# Reading a minibinder's interface with a DUF218 protein

Target, a DUF218 domain-containing protein from Aliiroseovarius: MTRVAIVLGAAVRPDGSPSPALLRRARAAAGLYGDGKVSKIIASGGVPRAGRSEASVIGEVCKQAGVPTSAIMIEEASSNTLENIKYSKALLPPDAQVVLVTDRYHAFRARLTAREFGLTPECFSPALRPNRIDRIIRGYLREAAAVLLYAMRRAQRFISRQSL

Starting minibinder: SKRERREAHLRTLRTFVGILEFFIDLFERHLKAVRALIAASGGKDEDDLEERDQLEADIAELKEGKAQQEDLIARMEALL

Co-folded model of the target and the binder:
């Protein structure tokens, strides 16, 4: 069974360089490859900045870390987490085991989204940056709101079928 | 009964709208504060720029979700 890392995109800086979050995710995926824990990497994210997609920047960081180009696939049509996972699924070999690479505070929602597309991924998260606890707390608040909205949308679809 | 089920579901959906309004207001207040920090720094704090972009996207998503709940509420109210 082939193990594939799907690296969820994060911001690219205006000058085209990776944000700290993007760099951490890309390096974590390269580490999984170097440790033999995955055989392929899908770099996912299509928000262009300075002519560079999030995916292309992730791919470049992985190459610089020693991952061969043949092990890297680029998905740059996506603009959000749902699309990251949906479009990356289309690139998976049959019966691939998926490892989602994203920050810890996004991992729960990403895993829920993957399950909607029939994937049962493991998640691998880089260590949180320790110097900005207020940003960590706000990150979890944003993720909590997103999870609640996800749950509300599922409940809405159920209610619509039952009441209309 | 179908009517009783609709009324119970309406109460649930109205609660969802209230929760979404709470988060929208909270994140809009935070966004205003982040925009002030960006202006004060001349846009040099990259963490603030990233946070602004994330909040704007989150607020847009919450507003879309609220609109979806409100549309279903209106359609169900028309059936009562």
């Amino acid at each position: 069974m082939t193990r594939v890392a799907i690296v969820l995109g994060a911001a690219v800086r205006p000058d085209g360089s990776p944000s700290p979050a993007l760099l951490r995710r890309a390096r974590a995926a390269a580490g999984l490859y170097g440790d033999g824990k995955v055989s392929k990497i899908i770099a996912s994210g299509g928000v262009p900045r300075a002519g560079r997609s999030e995916a292309s920047v992730i791919g470049e960081v992985c190459k610089q870390a020693g991952v061969p180009t043949s092990a890297i696939m680029i998905e740059e049509a996506s603009s959000n987490t749902l699309e990251n996972i949906k479009y990356s699924k289309a690139l998976l070999p049959p019966d691939a085991q998926v490892v989602l690479v994203t920050d810890r505070y996004h991992a729960f929602r990403a895993r829920l989204t993957a399950r909607e597309f029939g994937l049962t991924p493991e998640c691998f998260s880089p260590a949180l940056r320790p110097n900005r606890i207020d940003r960590i707390i706000r990150g979890y608040l944003r993720e909590a709101a997103a999870v609640l909205l996800y749950a509300m949308r599922r409940a809405q679809r159920f209610i619509s079928r039952q009441s209309l | 009964s179908k009517r009783e089920r609709r009324e119970a579901h309406l109460r649930t959906l109205r609660t969802f709208v209230g929760i979404l309004e709470f988060f929208i207001d909270l994140f809009e207040r935070h966004l205003k504060a982040v925009r002030a920090l960006i202006a004060a720094s001349g846009g040099k704090d990259e963490d603030d720029l990233e946070e602004r972009d994330q909040l704007e996207a989150d607020i847009a998503e919450l507003k879309e979700g609220k609109a979806q709940q409100e549309d279903l509420i209106a359609r169900m109210e028309a059936l009562l």

The site runs from the target's basic Arg135, Arg138 and Arg142, along a largely nonpolar helical surface including Ala145, Leu149 and Met152, to Ile159 and the terminal Leu164. Binder helices 1 and 2 lie against it. The binder has 80 residues, so higher numbers always belong to the target; lower numbers are the binder's unless stated.

All structures and outcomes here are computed rather than measured, and real binding may differ. Each step is compared with the reference, the best design so far, which is initially the starting sequence.

## Along the target's helical surface

Q: Is this binder predicted to be improved by E61H?

A: It appears not; modelled binding worsens. Glu61, on helix 2, rests against Leu149 and forms a salt bridge with Arg153. Histidine lacks the negative charge, a plausible cause, although the variant cannot be placed reliably enough to confirm it.

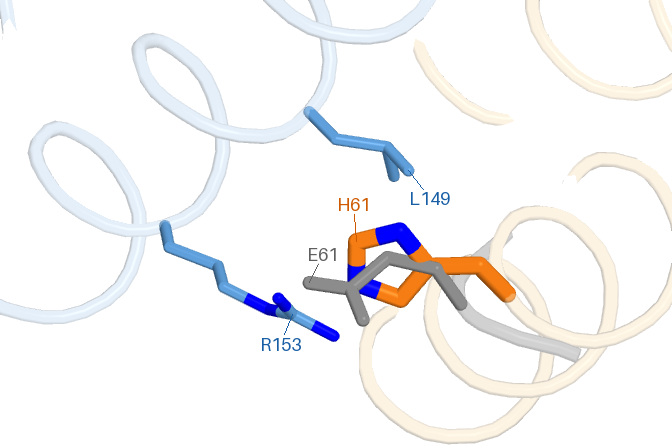
E61H beside target Leu149 and Arg153, with the old side chain gray, the new one orange and target residues blue. Here and below, any dashes link polar atoms that lie close in one sampled model; the text follows the consensus of the predictions, so the two can differ.

Q: Would the F27L variant bind the target less well than the reference?

A: Yes, less well, by prediction. Phe27, on helix 1, covers Arg142 and Ala145. The variant's placement is uncertain, but the smaller leucine probably cannot span the same surface as a flat aromatic ring.

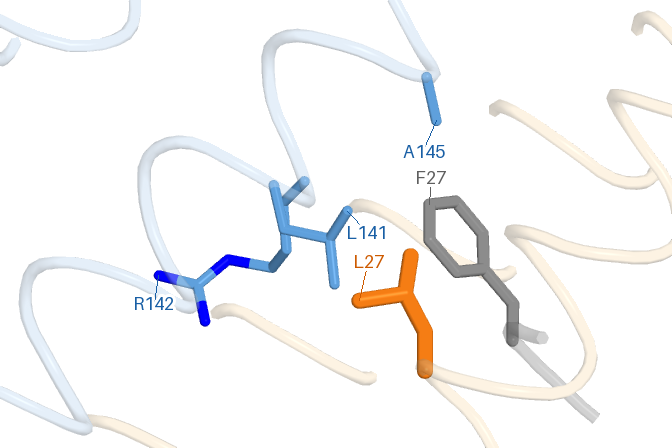
F27L with target Leu141, Arg142 and Ala145.

Q: Does M76E retain, exceed or fall short of the reference's binding?

A: It is expected to fall short. Met76, late in helix 2, touches Ile159 and Ser163. Glutamate yields no dependable arrangement of the complex, perhaps because a charge is costly to bury beside nonpolar Ile159.

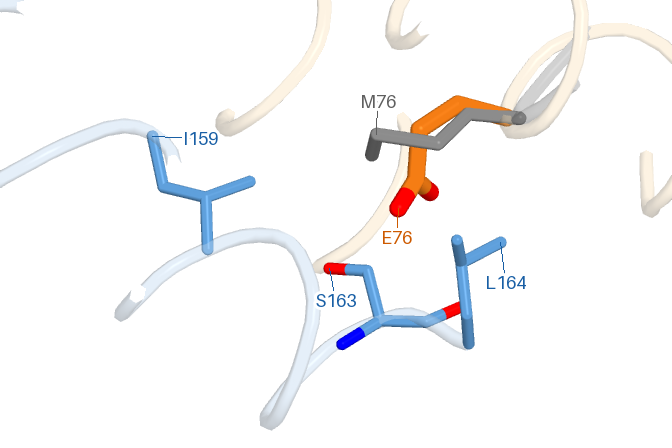
M76E laid onto the earlier design's pose, with target Ile159, Ser163 and Leu164.

Q: How does D58I alter the interaction between binder and target?

A: The predicted interaction is enhanced. Asp58, on helix 2, forms a salt bridge with Arg142. Isoleucine gives up that pairing but still lies against the arginine and also reaches Ala146, suggesting that nonpolar packing suits this spot better than charge.

Other shifts may contribute. Glu50 pairs with target Arg24 and Asp53 meets target Ala11, while Phe23 leaves Leu148. Glu46 releases target Arg13, which the like-charged Arg52 now approaches. D58I is carried forward as the reference.

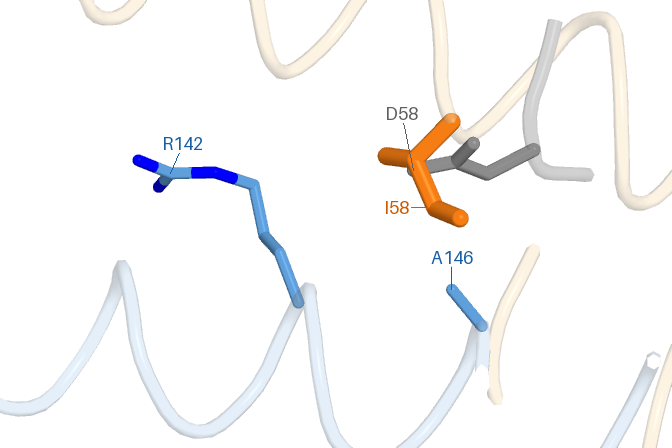
D58I with target Arg142 and Ala146.

## The two ends of helix 2 and their neighbours

Q: Is the binder improved by E50D?

A: It appears not; predicted binding is about the same. The shorter acid keeps the salt bridge to target Arg24, escapes the like charge of Asp103 and touches target Pro20. These adjustments bring no clear advantage, so Glu50 stays.

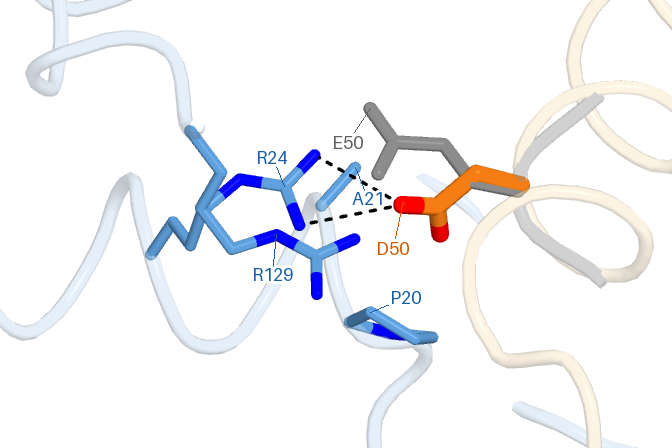
E50D with target Pro20, Ala21, Arg24 and Arg129.

Q: Would a variant with L72M and R75K bind less well than the reference?

A: No, it is modelled to bind about as well. Met72 keeps leucine's contacts with Gln156, Ser160 and Leu164 but misses Ile159. Lys75 loses arginine's hold on Leu164. This end seems to tolerate the conservative pair, though neither substitution is kept.

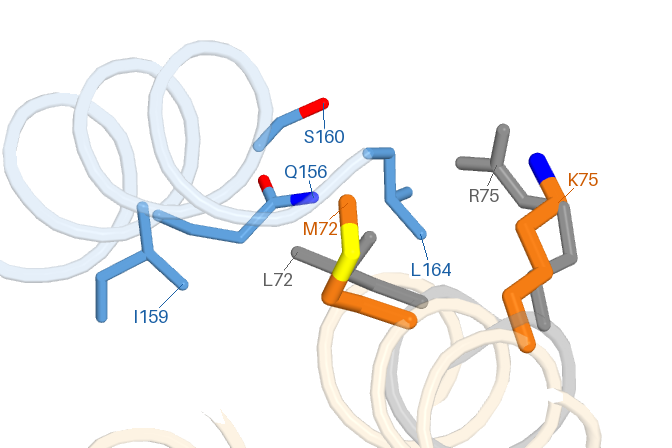
L72M and R75K with target Gln156, Ile159, Ser160 and Leu164.

Q: Does E50Y retain, exceed or fall short of the reference's binding?

A: It retains it in the prediction. Tyrosine trades the salt bridge with target Arg24 for contact with target Ala21 and a hydrogen bond to Asp103. Since either acid or an aromatic serves, position 50 looks permissive. The reference stands.

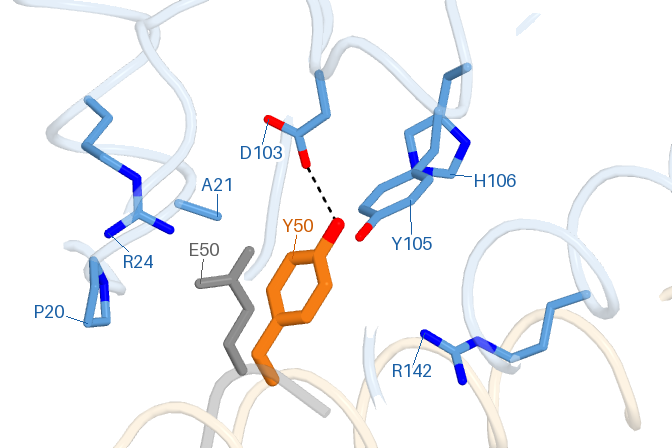
E50Y with nearby target residues, including Ala21, Arg24 and Asp103.

Q: How do F23Y and L72F together alter the interaction?

A: The computed interaction is diminished. On helix 1, Tyr23 keeps Ala145 and adds Leu148; on helix 2, Phe72 loses Leu164. Phe16 also leaves Ala155, and Ile19 moves from Met152 to Leu148. The extra bulk may unsettle the helices, but neither substitution can be blamed alone. Both are dropped.

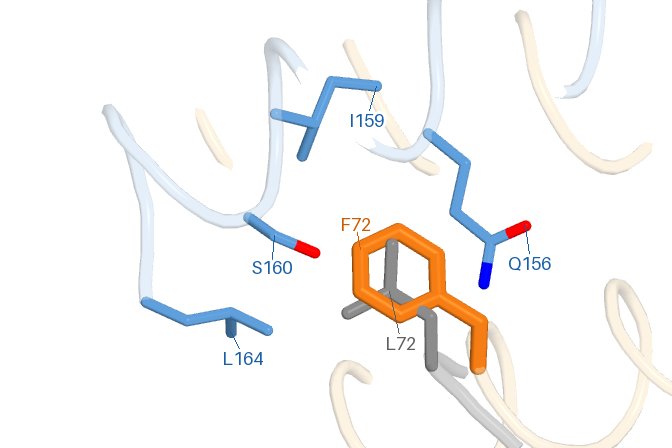
L72F with target Gln156, Ile159, Ser160 and Leu164.

Q: Is the binder improved by D47Y?

A: It appears not; expected binding hardly changes. Asp47, early in helix 2, forms salt bridges with Arg129 and Arg135. Tyrosine instead lies along both arginines, Pro130 and Asn131, and hydrogen-bonds to the Pro130 backbone. The new contacts may simply offset the lost charge pairing. Asp47 remains.

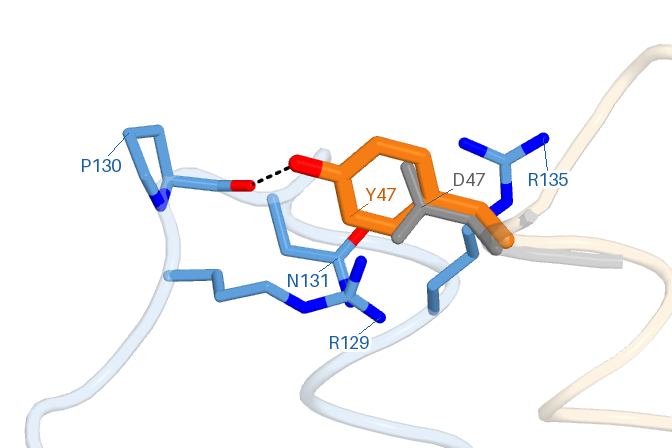
D47Y with target Arg129, Pro130, Asn131 and Arg135.

## From the middle of the site to the target's tail

Q: Would a variant with L20A and M76I bind less well than the reference?

A: No, about as well, as modelled. On helix 1, Ala20 keeps leucine's contact with Met152 but no longer reaches Leu149. Ile76 meets Leu164 in place of Ile159 and Ser163. Phe16 and Ile19 settle against Leu148, possibly compensating. The pair is not adopted.

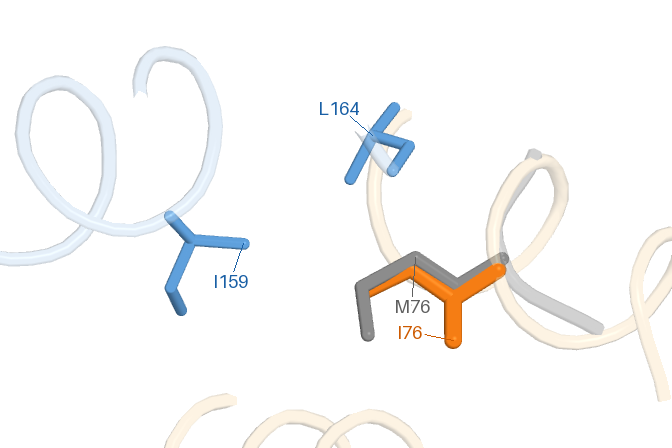
M76I with target Ile159 and Leu164, the old binder laid onto the new pose.

Q: Does L62W retain, exceed or fall short of the reference's binding?

A: It is predicted to fall far short. Leu62 sits midway along helix 2, against Leu149. Tryptophan is probably too large for this central space, though the variant gives no trustworthy structure in which to check. Leu62 stays.

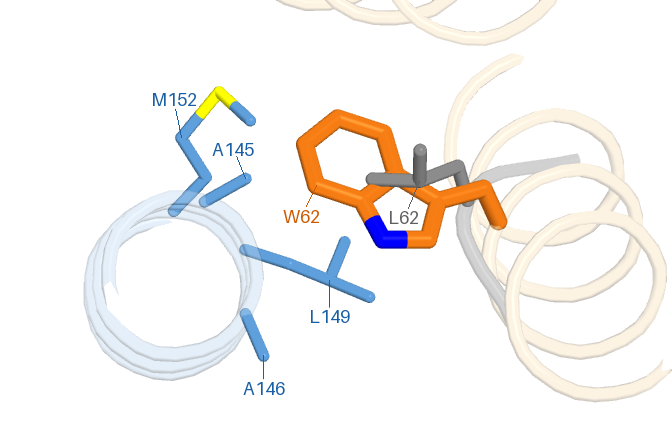
L62W with target Ala145, Ala146, Leu149 and Met152.

Q: How do L20F and E51F together alter the interaction?

A: The predicted interaction is greatly diminished. In the reference, Leu20 touches Leu149 and Met152, while Glu51 on helix 2 pairs with Arg138 and Arg142. The variant has no reliable placement. Lost charge pairing, crowding at position 20 or both could be responsible, and neither substitution is kept.

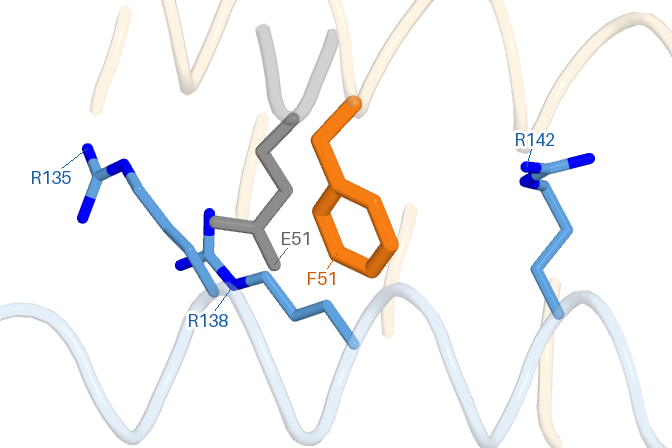
E51F with target Arg135, Arg138 and Arg142.

Q: Is the binder improved by L79Y?

A: It appears not; computed binding stays level. At the tip of helix 2, leucine and tyrosine both lean on Leu164. The ring and hydroxyl find no additional partner, which may explain the indifference. Leu79 remains.

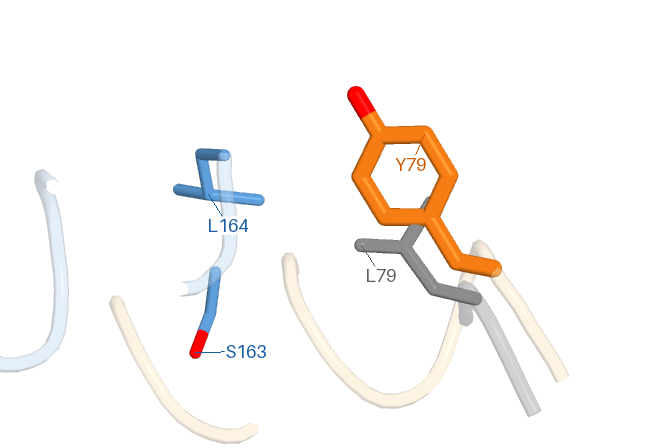
L79Y with target Ser163 and Leu164.

## In and around the arginine patch

Q: Would the Q54G variant bind less well than the reference?

A: No, it is expected to bind about as well. Gln54, on helix 2, lies against Arg142 and hydrogen-bonds to it, whereas glycine only grazes it. Asp45 and Asp47 also lose salt bridges to Arg135. The contacts do not explain why these losses are tolerated. Gln54 is retained.

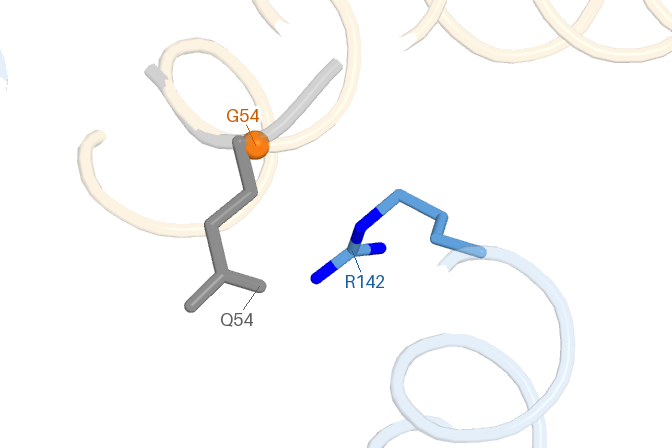
Q54G with target Arg142.

Q: Does S41D retain, exceed or fall short of the reference's binding?

A: It exceeds it in the prediction and becomes the reference. Neither serine nor aspartate, at this end of helix 1, makes a lasting contact with the target, so contacts offer no explanation. Longer-range attraction to the target's arginines is one possibility.

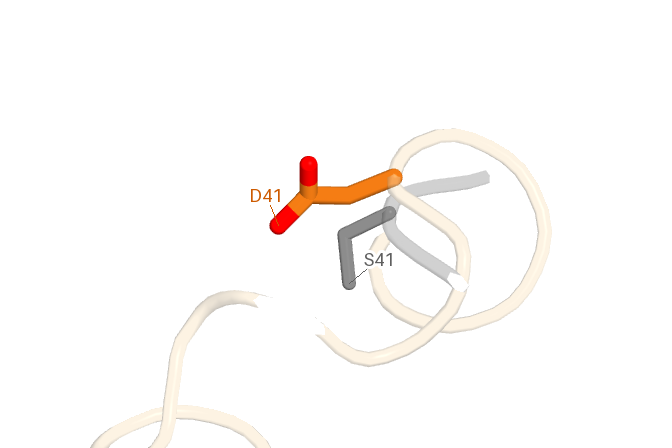
S41D, with no target residue close enough to be drawn.

Q: How do A33E and M76I together alter the interaction?

A: The modelled interaction is enhanced. Ala33, on helix 1, has no steady partner, but glutamate reaches Arg138 to form a salt bridge. Ile76 keeps Ser163 and loses Ile159. Elsewhere, Glu51 gains a bridge to Arg135 and Leu20 leaves Leu149. The added charge pairing is a plausible cause, but neither substitution is tested alone. Both enter the reference.

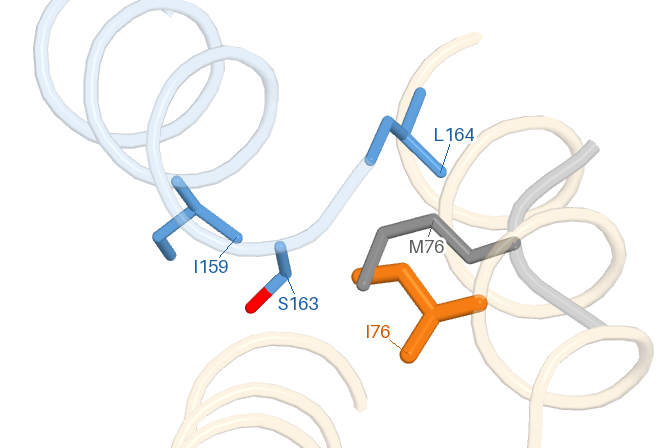
M76I with target Ile159, Ser163 and Leu164.

Q: Is the binder improved by L20F with Q54M?

A: It appears not; predicted binding worsens. Phe20 reaches Leu149 as well as Met152, while Met54 stays against Arg142 without glutamine's hydrogen bond. Leu62 loses Leu149, Gln68 its hydrogen bond to Arg153, and Asp47 its bridge to Arg135.

Glycine at 54 also lacks the hydrogen bond and is tolerated, so that loss seems insufficient. Phe20 may displace its neighbours, but its effect is never isolated. The reference is unchanged.

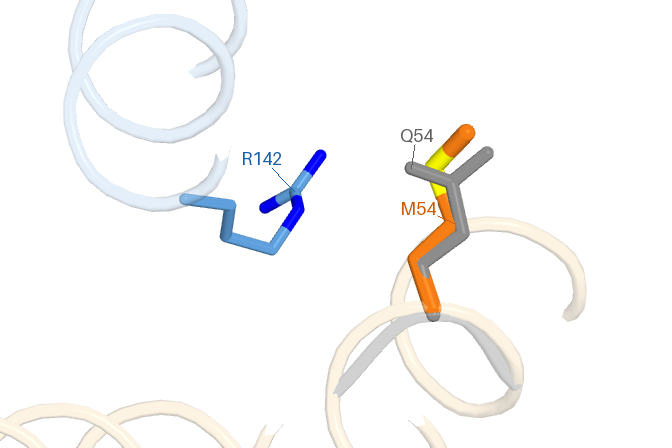
Q54M with target Arg142, the old binder laid onto the new pose.

## The whole interface

The best design carries A33E, S41D, D58I and M76I, and is predicted to bind far better than the start.

Its sequence: SKRERREAHLRTLRTFVGILEFFIDLFERHLKEVRALIAADGGKDEDDLEERDQLEAIIAELKEGKAQQEDLIARIEALL

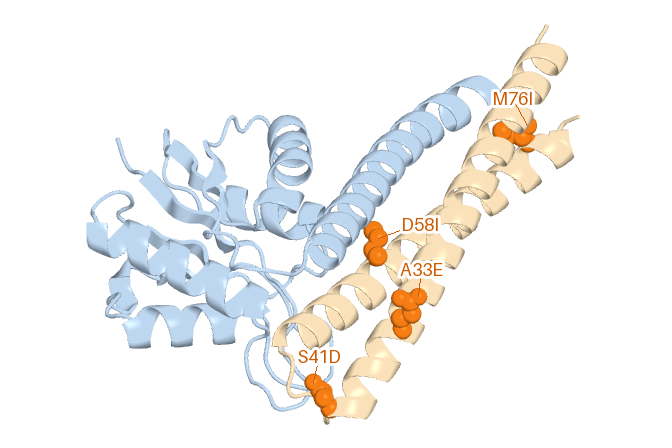
The final complex, target pale blue and binder pale orange, with side chains that differ from the start as orange spheres.

The predictions favor acids facing the target's arginines: Glu33, Asp47, Asp48 and Glu51 around Arg135, Arg138 and Arg142, and Glu61 beside Arg153. Aspartate is also preferred at 41, without direct contact. Position 58 is an exception, where isoleucine against Arg142 and Ala146 outperforms a salt-bridging acid.

Along the nonpolar surface, they favor hydrophobic side chains of fitting size: phenylalanine at 27 and leucine at 62, accompanied by Phe16, Phe23 and Leu72, with methionine or isoleucine at 76. Positions 47, 50 and 79 leave more freedom, each accepting tyrosine.

They argue against replacing the acid at 61 with histidine, shrinking Phe27, placing an acid at 76 and, especially, putting tryptophan at 62. The pairs that introduce phenylalanine at 20 or 72 are also disfavored, most strongly the one that removes Glu51 from the arginine patch.